# Reading a Binder Interface on a DUF1854 Domain

An exposed phenylalanine sits in a loop of this target, with greasy residues on one side and polar ones on the other. A binder has to cover its ring without burying the polar neighbours unpaired. The target is a bacterial DUF1854 domain-containing protein, and the binder is a minibinder of 68 residues. All structures here are modelled, and every shift in binding is a prediction, not a measurement.

Target sequence: MHFWHGGRPPGGAPKPGSSIPLPKELSTEFRVLKPEALRFFREGGSLGLEVDGKIYENVKVVPLFPLSDDEGWISVIDEDGREIGIVERLRSLEPESQRALREELRKRYVVPRILKVRSCREHFGLVEWEVETDRGPRRFLTRNLRETAQRMGVRLMFSDVDGNRYDVPDLRALDPKSRALIERYS

Starting design: MSEEEKKFKEKAEELIKLLEKDIKEGEENVKRYKELGVDPEIIKQIVQEQEDFFILPLRYILFLLKNI

Here is the predicted structure of the unmutated complex.
Amino acid sequence: MHFWHGGRPPGGAPKPGSSIPLPKELSTEFRVLKPEALRFFREGGSLGLEVDGKIYENVKVVPLFPLSDDEGWISVIDEDGREIGIVERLRSLEPESQRALREELRKRYVVPRILKVRSCREHFGLVEWEVETDRGPRRFLTRNLRETAQRMGVRLMFSDVDGNRYDVPDLRALDPKSRALIERYS
Amino acid sequence: MSEEEKKFKEKAEELIKLLEKDIKEGEENVKRYKELGVDPEIIKQIVQEQEDFFILPLRYILFLLKNI
Repeated sequence: MHFWHGGRPPGGAPKPGSSIPLPKELSTEFRVLKPEALRFFREGGSLGLEVDGKIYENVKVVPLFPLSDDEGWISVIDEDGREIGIVERLRSLEPESQRALREELRKRYVVPRILKVRSCREHFGLVEWEVETDRGPRRFLTRNLRETAQRMGVRLMFSDVDGNRYDVPDLRALDPKSRALIERYS
Repeated sequence: MSEEEKKFKEKAEELIKLLEKDIKEGEENVKRYKELGVDPEIIKQIVQEQEDFFILPLRYILFLLKNI
């Protein structure tokens, strides 16, 4: 473990495919948050929200339509499991709030699933991947997958250097070349 | 129908369309996983994850429709 100051890589990523965060207590009144009246911010590994003069230091966010509109209709849930409100459009927020929220959304519970590896190449201690996913093609860089990827039997989940997450649902279902490339670096 | 009620109806219709698109995309993805030969138990977990998500948008849609 690193020093208590800086440089420590994030601990193990949240377990992909675990329970989706649902509000513990559903609000009887939906509230679309006014984009000009809120501010998202990062604090350590948590997402904070300031709205209506109140500060929530650790909120969860859940896109209501994770496949068709993952930057709109985002439910915001406080530490007690109560829904604070809905962000209708991420792009309507102030730039700092957009960045904070996008970083949290990279923890997605419904992540791109890799169907095929087109190529991978080593670059200065990183591995560059080109893959097909169920959400289209992706190109990304990874570092140290052997130590950072989450393995659950034949399922493999991991993050790229930017924090985006990927899922290999079943290594045995990949074509032999794709499987060999992933196993070489994971 | 009041102006506010018309806006609720229009919003509900928009969200229903988004939900239908999410369902269709999820079903198409499951077909792709099956064609690849992904373990049926893993497919079952993926489907359950998708179904657990439906409660949230359905709750919001129901709220809008109750206010018409």

## The site and the starting design

The phenylalanine is the target's Phe65. Near it lie the target's Leu64, Pro66 and Leu67, then Ser68 and Asp69. Further out are a greasy patch (Leu26, Phe30, Trp73) and a charged one (Arg113, Asp134, Arg155).

The starting binder lays two helices across this surface. From its first helix, Leu15, Leu18 and Asp22 reach Phe65; from its second, Pro57 does. The first helix also places Tyr33 by the target's Arg113 and Asp134, and the second sets Glu49 by Arg113. Each candidate below is compared with the working design, meaning the best design so far.

## Leu26 and Arg113, along the second helix

The first candidate carries the edit R59Y, near the end of the binder's second helix, and computed binding goes up. Arg59 lies against the target's Leu26 and forms a salt bridge with the target's Glu83. Tyr59 keeps the Leu26 contact but gives up the salt bridge. An aromatic ring may simply suit a greasy neighbour better than a charged chain does. Elsewhere, the binder's Leu15 gains contact with the target's Phe30, and its Gln45 gains a hydrogen bond with the target's Arg155. R59Y joins the working design.

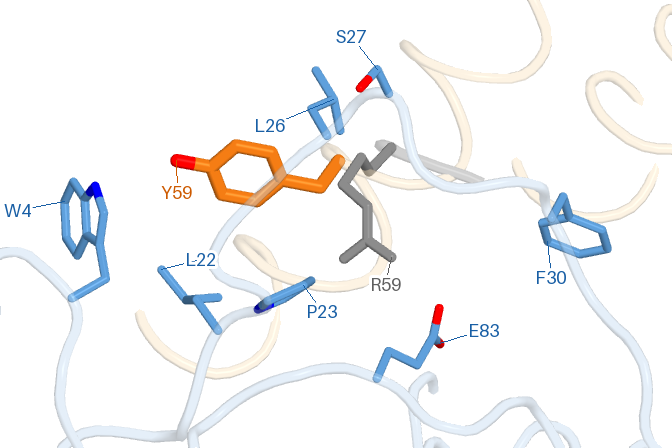
R59Y in close-up, with the old side chain in gray, the new one in orange and the target's residues in blue, among them Leu26, Phe30 and Glu83. Each close-up shows one of several predicted models, with close polar atoms joined by dashes; only those that persist from model to model count as bonds in the text.

The next candidate pairs I42Q/E49R, both on the second helix, and predicted affinity falls. Ile42 rests against the target's Pro169 and Asp170, while Gln42 touches Ala173 instead. Glu49 holds a salt bridge with the target's Arg113; Arg49 ends up merely near the target's Gly17 and Tyr109. The binder shifts in its modelled position, and its Tyr33 loses both Arg113 and its hydrogen bond with Asp134. A likely reason is that arginine brings a positive charge to a spot facing another positive charge, though the pair cannot be separated. The working design stays as it was.

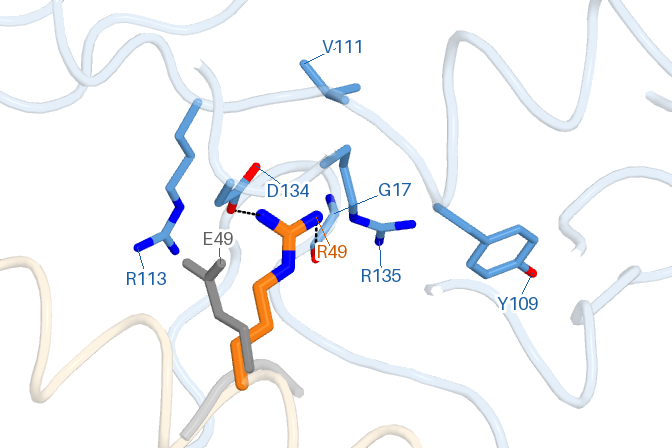
E49R in close-up, with the old binder laid onto the new pose and the target's Tyr109, Arg113 and Asp134 among the residues drawn.

## Trp73 and Phe65, under both helices

K11R/L15M comes next, two edits early in the first helix, and the result is a predicted gain. Lys11 lies along the target's Phe30 and Trp73. Arg11 keeps both and adds a salt bridge with the target's Glu88. Met15 covers the same target residues as Leu15 did: Phe30, Phe65 and Trp73. The backbone of the binder's Leu18 also picks up a hydrogen bond with the target's Ser68. The new salt bridge is a plausible contributor, but the two edits arrive together and neither can claim the gain alone. Both are carried forward.

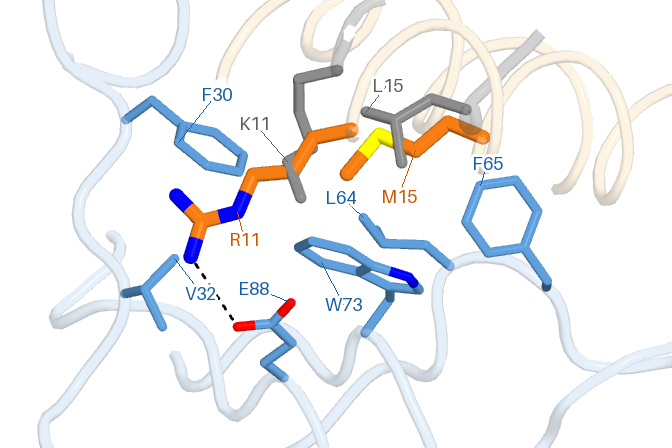
K11R and L15M in close-up, with the target's Phe30, Phe65, Trp73 and Glu88 among the residues drawn.

Q45E/P57A changes two places on the second helix, and computed binding goes up. Gln45 has a hydrogen bond with the target's Arg155, whereas Glu45 is only loosely in reach of it. Pro57 sits against the target's Leu64 and Phe65; the smaller Ala57 keeps Phe65 alone. So the direct contacts shrink at both positions, and they don't explain the gain. One inference is that alanine suits a helix better than proline, which tends to disturb one. Again the credit is shared, and both edits enter the working design.

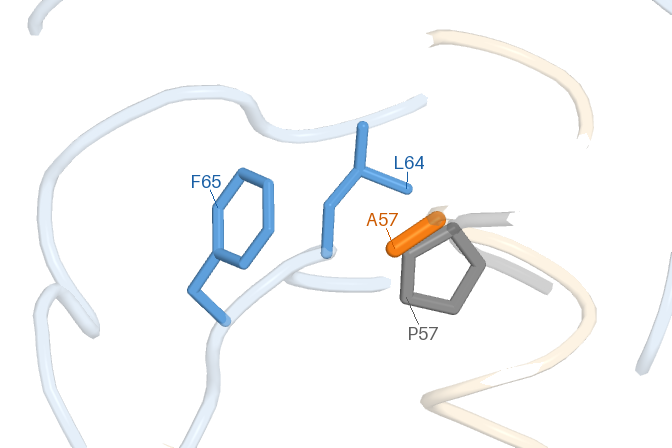
P57A in close-up, with the target's Leu64 and Phe65.

## Arg113, the Phe65 loop and Arg155

I46V trims one side chain in the middle of the second helix, and predicted affinity falls. Ile46 lies against the target's Arg113; Val46, one carbon shorter, only grazes it. The binder's Arg32 also loses its contact with the target's Asp134. Since this edit stands alone, the loss belongs to it, and the smaller side chain probably leaves Arg113 less well covered. The working design keeps Ile46.

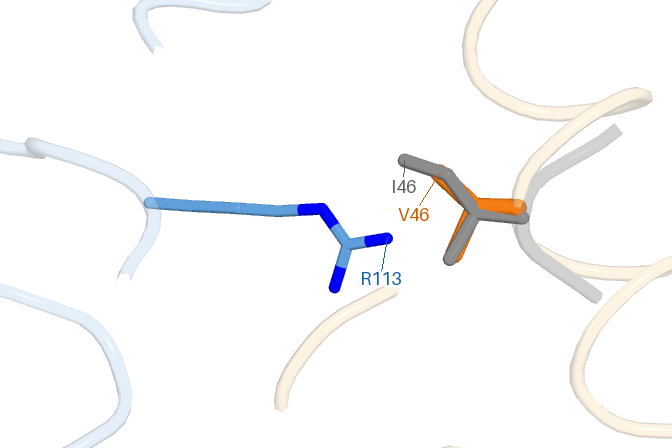
I46V in close-up, with the target's Arg113.

D22K/R32L alters two charged residues of the first helix, and computed binding goes down sharply. Asp22 is a busy residue: it touches the target's Phe65 and Leu67, and its side chain forms hydrogen bonds with the backbone of Leu67 and Ser68 and with the side chain of Ser68. Lys22 keeps Phe65 and finds a salt bridge with the target's Asp69, but those hydrogen bonds are gone. Arg32, formerly against the target's Leu115 and Asp134, becomes a leucine touching Leu67. The binder also settles in a different pose. Perhaps one salt bridge cannot repay the lost hydrogen bonds, though R32L may share the blame. Neither edit is kept.

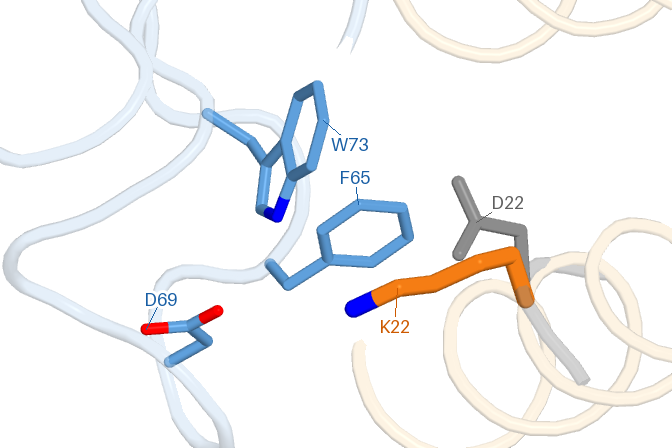
D22K in close-up, with the old binder laid onto the new pose and the target's Phe65, Asp69 and Trp73.

E45K reverses the charge at position 45 of the second helix, and the outcome is a large predicted loss. Glu45 has only a loose approach to the target's Arg155, yet Lys45 has no lasting contact with the target at all. Nearby, the binder's Tyr33 leaves Arg113 and exchanges its hydrogen bond with the side chain of Asp134 for one with that residue's backbone. The simplest inference is repulsion: a positive lysine is a poor partner for a positive arginine. This shows that a position with few contacts can still matter. Glu45 remains.

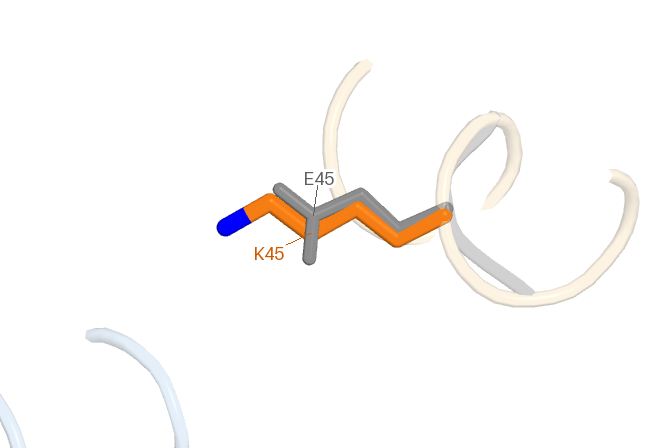
E45K in close-up, with the old binder laid onto the new pose and no target residue close enough to be drawn.

## The linker, Pro169 and Asp134

V38L/A57L enlarges two side chains, one in the loop between the helices and one on the second helix. Predicted affinity falls a long way. Val38 touches the target's Asp170; Leu38 moves to Pro169 and Ala173. Ala57 touches Phe65, and Leu57 adds Leu64. Both edited residues therefore gain contacts, but their neighbours pay: the binder's Phe53 loses the target's Pro63 and Tyr109, and its Leu56 loses Leu64. Crowding by the larger side chains is a reasonable guess, with no way to say which edit costs more. The working design is unchanged.

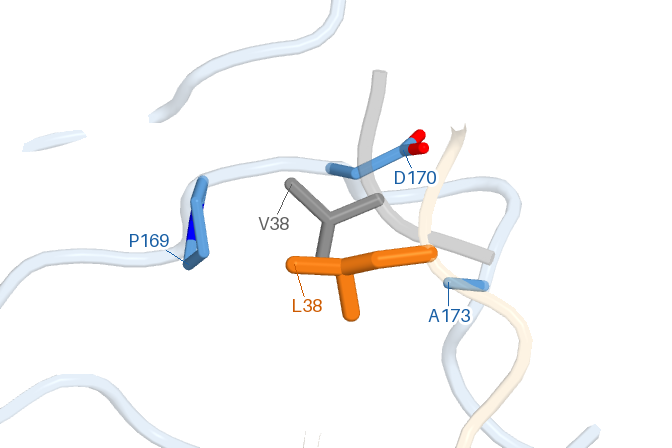
V38L in close-up, with the target's Pro169, Asp170 and Ala173.

Y33D/I46Y touches both helices, and computed binding drops steeply. Tyr33 forms hydrogen bonds with the target's Arg113 and Asp134 and lies against Arg113 and Leu115. Asp33 comes only loosely near Gly6 and Arg113. Meanwhile Tyr46 leaves Arg113 for the target's Gly6 and Gly7. Aspartate is short and has no ring, so it probably cannot cover Leu115 as tyrosine does. The share owed to I46Y stays unknown, and both edits are dropped.

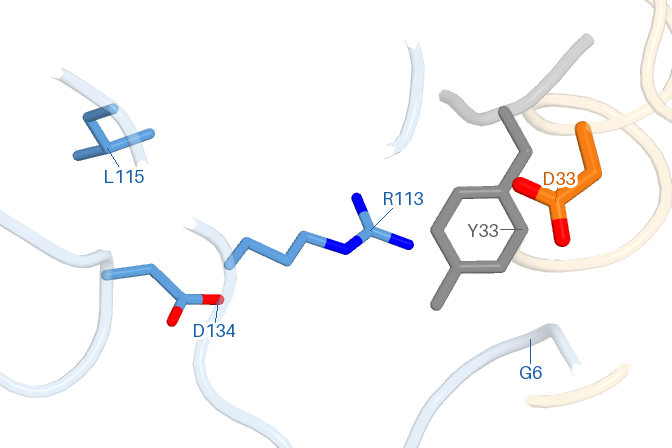
Y33D in close-up, with the target's Gly6, Arg113, Leu115 and Asp134.

N29H/I42Y puts a ring on each helix, and there is a large predicted loss. Asn29 sits beside the target's Asp134, while His29 turns to Leu67, Arg135 and Gly136. Ile42 rests on the target's Pro169; Tyr42 reaches Leu115 instead. The binder's Arg32 swaps Asp134 for a salt bridge with the target's Glu132 but also comes close to the positive Arg118. Both new side chains are bulkier than the old ones, which may be what displaces their neighbours. The working design does not change.

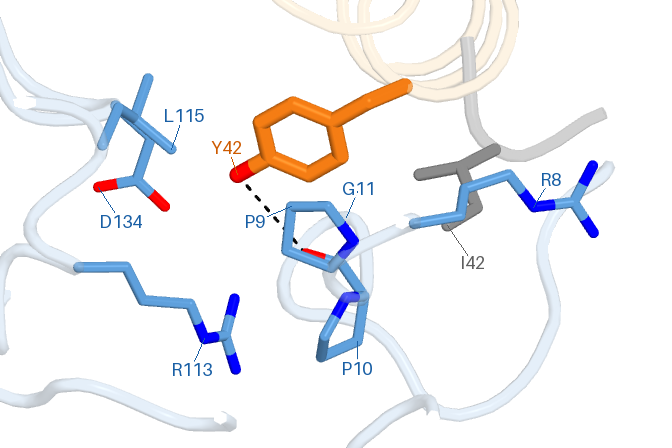
I42Y, from the candidate that also carries N29H, in close-up with the target's Arg113, Leu115 and Asp134 among the residues drawn.

## The greasy pocket around Ile20 and Pro66, and Trp73 beside it

F53Y adds a hydroxyl to a ring on the second helix, and computed binding holds about level. Phe53 sits among the target's Ile20, Val62, Pro63, Pro66 and Tyr109. Tyr53 keeps Ile20, Val62 and Pro66, and trades the other two for Val110. The aromatic ring, common to both, presumably does most of the work. With no improvement, Phe53 stays.

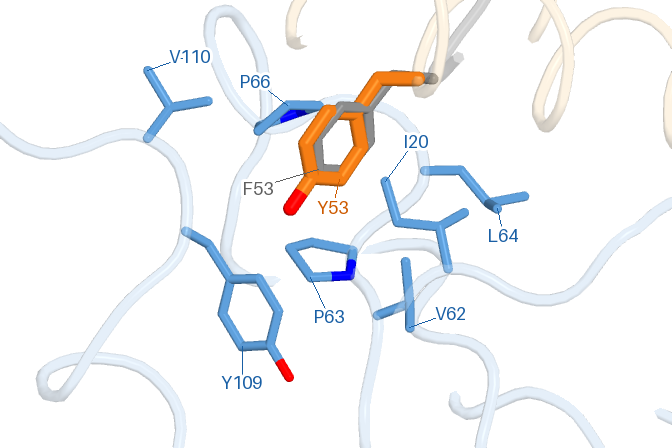
F53Y in close-up, with the target's Ile20, Val62, Pro63, Pro66, Tyr109 and Val110 among the residues drawn.

E14Y/K21R edits two residues of the first helix, and predicted affinity barely moves. Glu14 touches the target's Trp73 and shares a hydrogen bond with it, but also sits close to Asp69, another negative charge. Tyr14 keeps the contact with Trp73 without the hydrogen bond. Arg21 rests against the target's Ser68 just as Lys21 did. At position 14, losing a hydrogen bond may be balanced by escaping an unfavourable pair of charges. Neither edit is adopted.

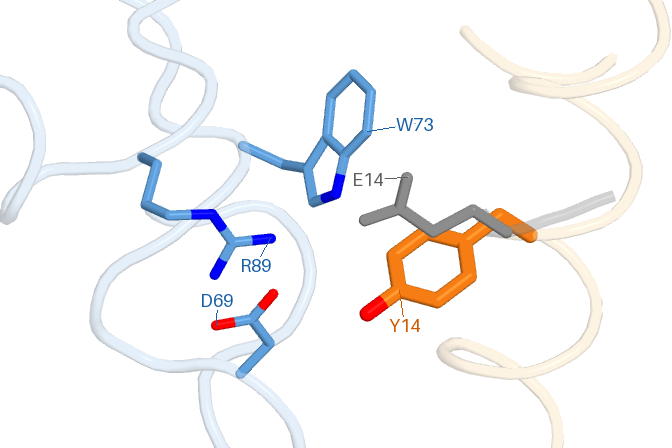
E14Y in close-up, with the target's Asp69, Trp73 and Arg89.

F53L returns to the greasy pocket, this time without a ring, and computed binding goes down. Leu53 holds on to the target's Ile20 and Pro66 but loses Val62, Pro63 and Tyr109. The binder gains a salt bridge from Glu14 to the target's Arg89 and a hydrogen bond from the Tyr59 side chain to the backbone of Ser27, yet the total is still worse. Set beside F53Y, this suggests that the pocket favours the breadth of an aromatic ring. Phe53 stays in place.

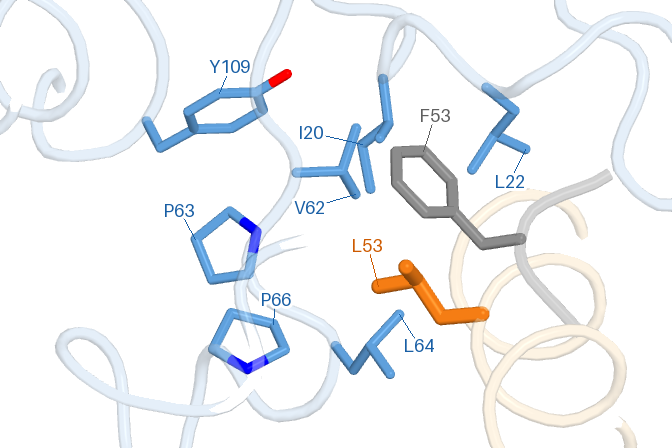
F53L in close-up, with the target's Ile20, Val62, Pro63, Pro66 and Tyr109 among the residues drawn.

## Arg113, Asp134 and Pro169, between the helices

I46W/A57L enlarges two side chains on the second helix, and predicted affinity falls heavily. Trp46 leaves the target's Arg113 for Asp134, and Leu57 exchanges Phe65 for Leu64. The whole binder shifts, and its Tyr33 loses contact with Arg113. Tryptophan is much larger than isoleucine and may not fit the space, but A57L is present too. The working design stands.

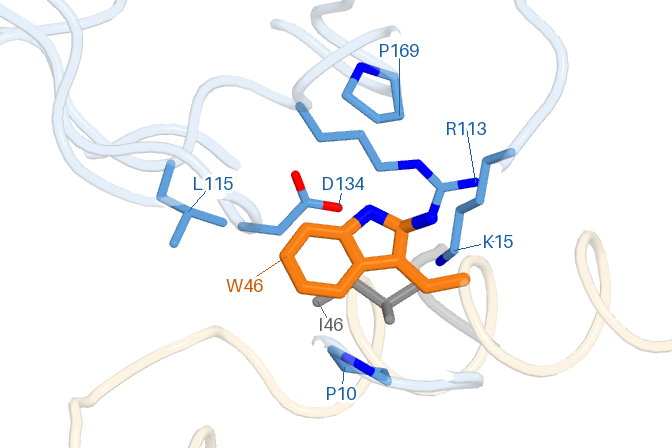
I46W in close-up, with the old binder laid onto the new pose and the target's Arg113, Leu115, Asp134 and Pro169 among the residues drawn.

N29Y/L36W brings two large aromatic residues to the first helix, with a large predicted loss. Asn29 touches the target's Asp134, and Leu36 touches Leu115. Neither Tyr29 nor Trp36 keeps a lasting contact with the target. The binder's Tyr33 again loses Arg113 and its hydrogen bond with Asp134. New contacts from the binder's Glu49 to the target's Trp4, and from its Asp52 to Ser18, do not compensate. Size is the likely problem, at one position or both. Asn29 and Leu36 remain.

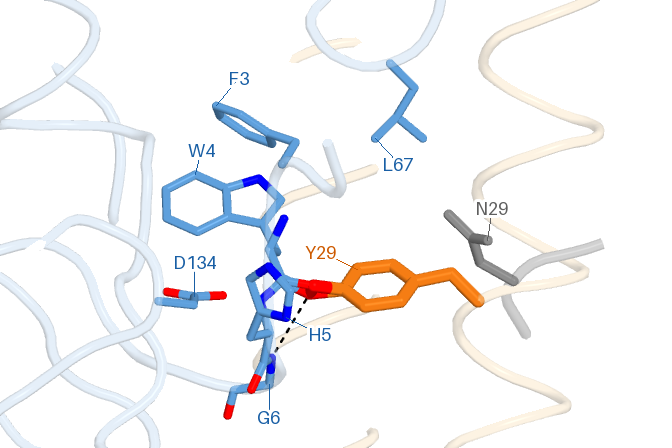
N29Y in close-up, with the target's Trp4, Leu67 and Asp134 among the residues drawn.

L19T/I46K makes one residue on each helix more polar, and computed binding falls far. Leu19 lies against the target's Phe65, which Thr19 hardly reaches. Lys46 gains a salt bridge with the target's Asp134 but is left near Arg113, positive beside positive. That repulsion may offset the new bridge, while the cost of L19T cannot be told apart. Both edits are set aside.

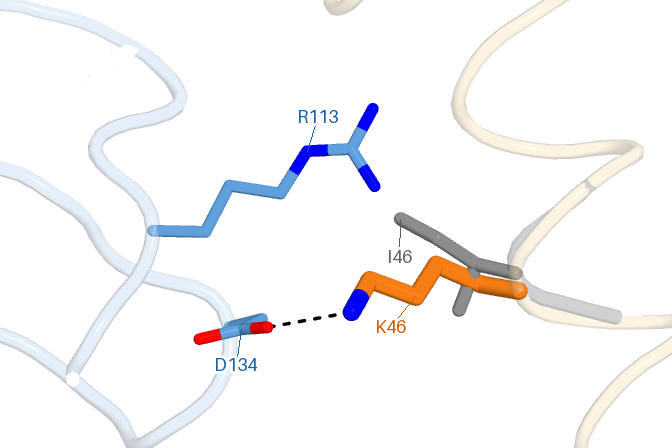
I46K in close-up, with the old binder laid onto the new pose and the target's Arg113 and Asp134.

I42Y, now tried without a partner, gives a predicted loss, though a smaller one than the large drop seen alongside N29H. Tyr42 appears richly connected: it keeps the target's Pro169, adds contacts with Arg113 and Arg155, and forms hydrogen bonds with Arg113 and Asp167. However, the binder's Asp39 loses its salt bridge with the target's Arg172, and Arg32 loses Asp134. The bulk of tyrosine may disturb these neighbours, but the contacts alone don't settle it. Ile42 is retained.

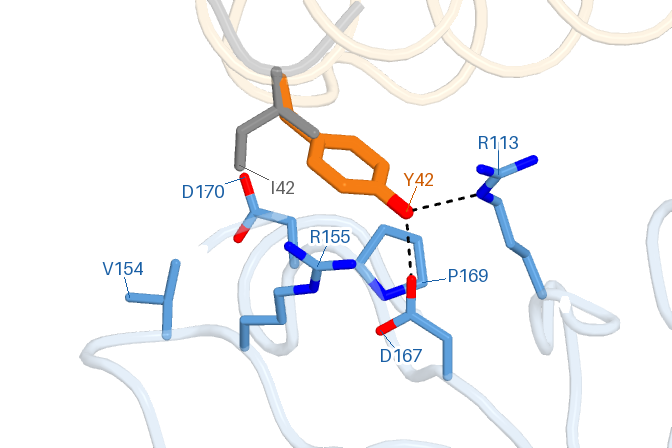
I42Y in close-up, with the target's Arg113, Arg155, Asp167, Pro169 and Asp170 among the residues drawn.

The overall best is therefore the working design reached with Q45E/P57A. It carries R59Y, K11R, L15M, Q45E and P57A, and its computed binding is far better than that of the starting design.

Final design: MSEEEKKFKERAEEMIKLLEKDIKEGEENVKRYKELGVDPEIIKEIVQEQEDFFILALYYILFLLKNI

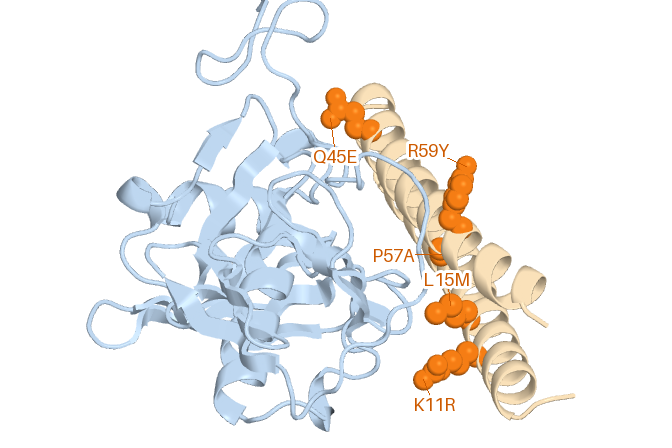
The whole final complex, with the target in pale blue, the binder in pale orange and the side chains that differ from the start as orange spheres.

## What this target wants from a binder

The predictions favor a first helix that is greasy toward Phe65, Phe30 and Trp73, with charge placed at its edges. Met15 and Leu19 cover the rings, and Arg11 pairs with Glu88. Asp22 should probably stay acidic for its hydrogen bonds at Leu67 and Ser68, although its only replacement came with R32L. Tyr33 bridges Arg113 and Asp134, and its one tested replacement, also in a pair, did badly. Position 14 seems more forgiving.

On the second helix, position 53 wants an aromatic ring: phenylalanine and tyrosine score alike in prediction, and leucine is worse. Position 46 favors isoleucine. Valine alone is worse, and tyrosine, tryptophan and lysine all accompany large losses, each with another edit present. Position 42 also favors isoleucine, since tyrosine alone is worse. Tyr59 suits Leu26, and a small residue looks best at position 57, where leucine twice appears in candidates that fall far.

Charge needs care near Arg113 and Arg155. Lysine at position 45 is clearly unfavourable by prediction, and arginine at position 49 is suspect. Bulk between the helices is also risky.

Finally, counting contacts can mislead. Tyr42 gains several and still loses, while Ala57 arrives in an improved design with fewer. The contact between the binder's Arg32 and Asp134 disappears in many weaker candidates, but also in E14Y/K21R, which holds level, so its loss alone is not a verdict.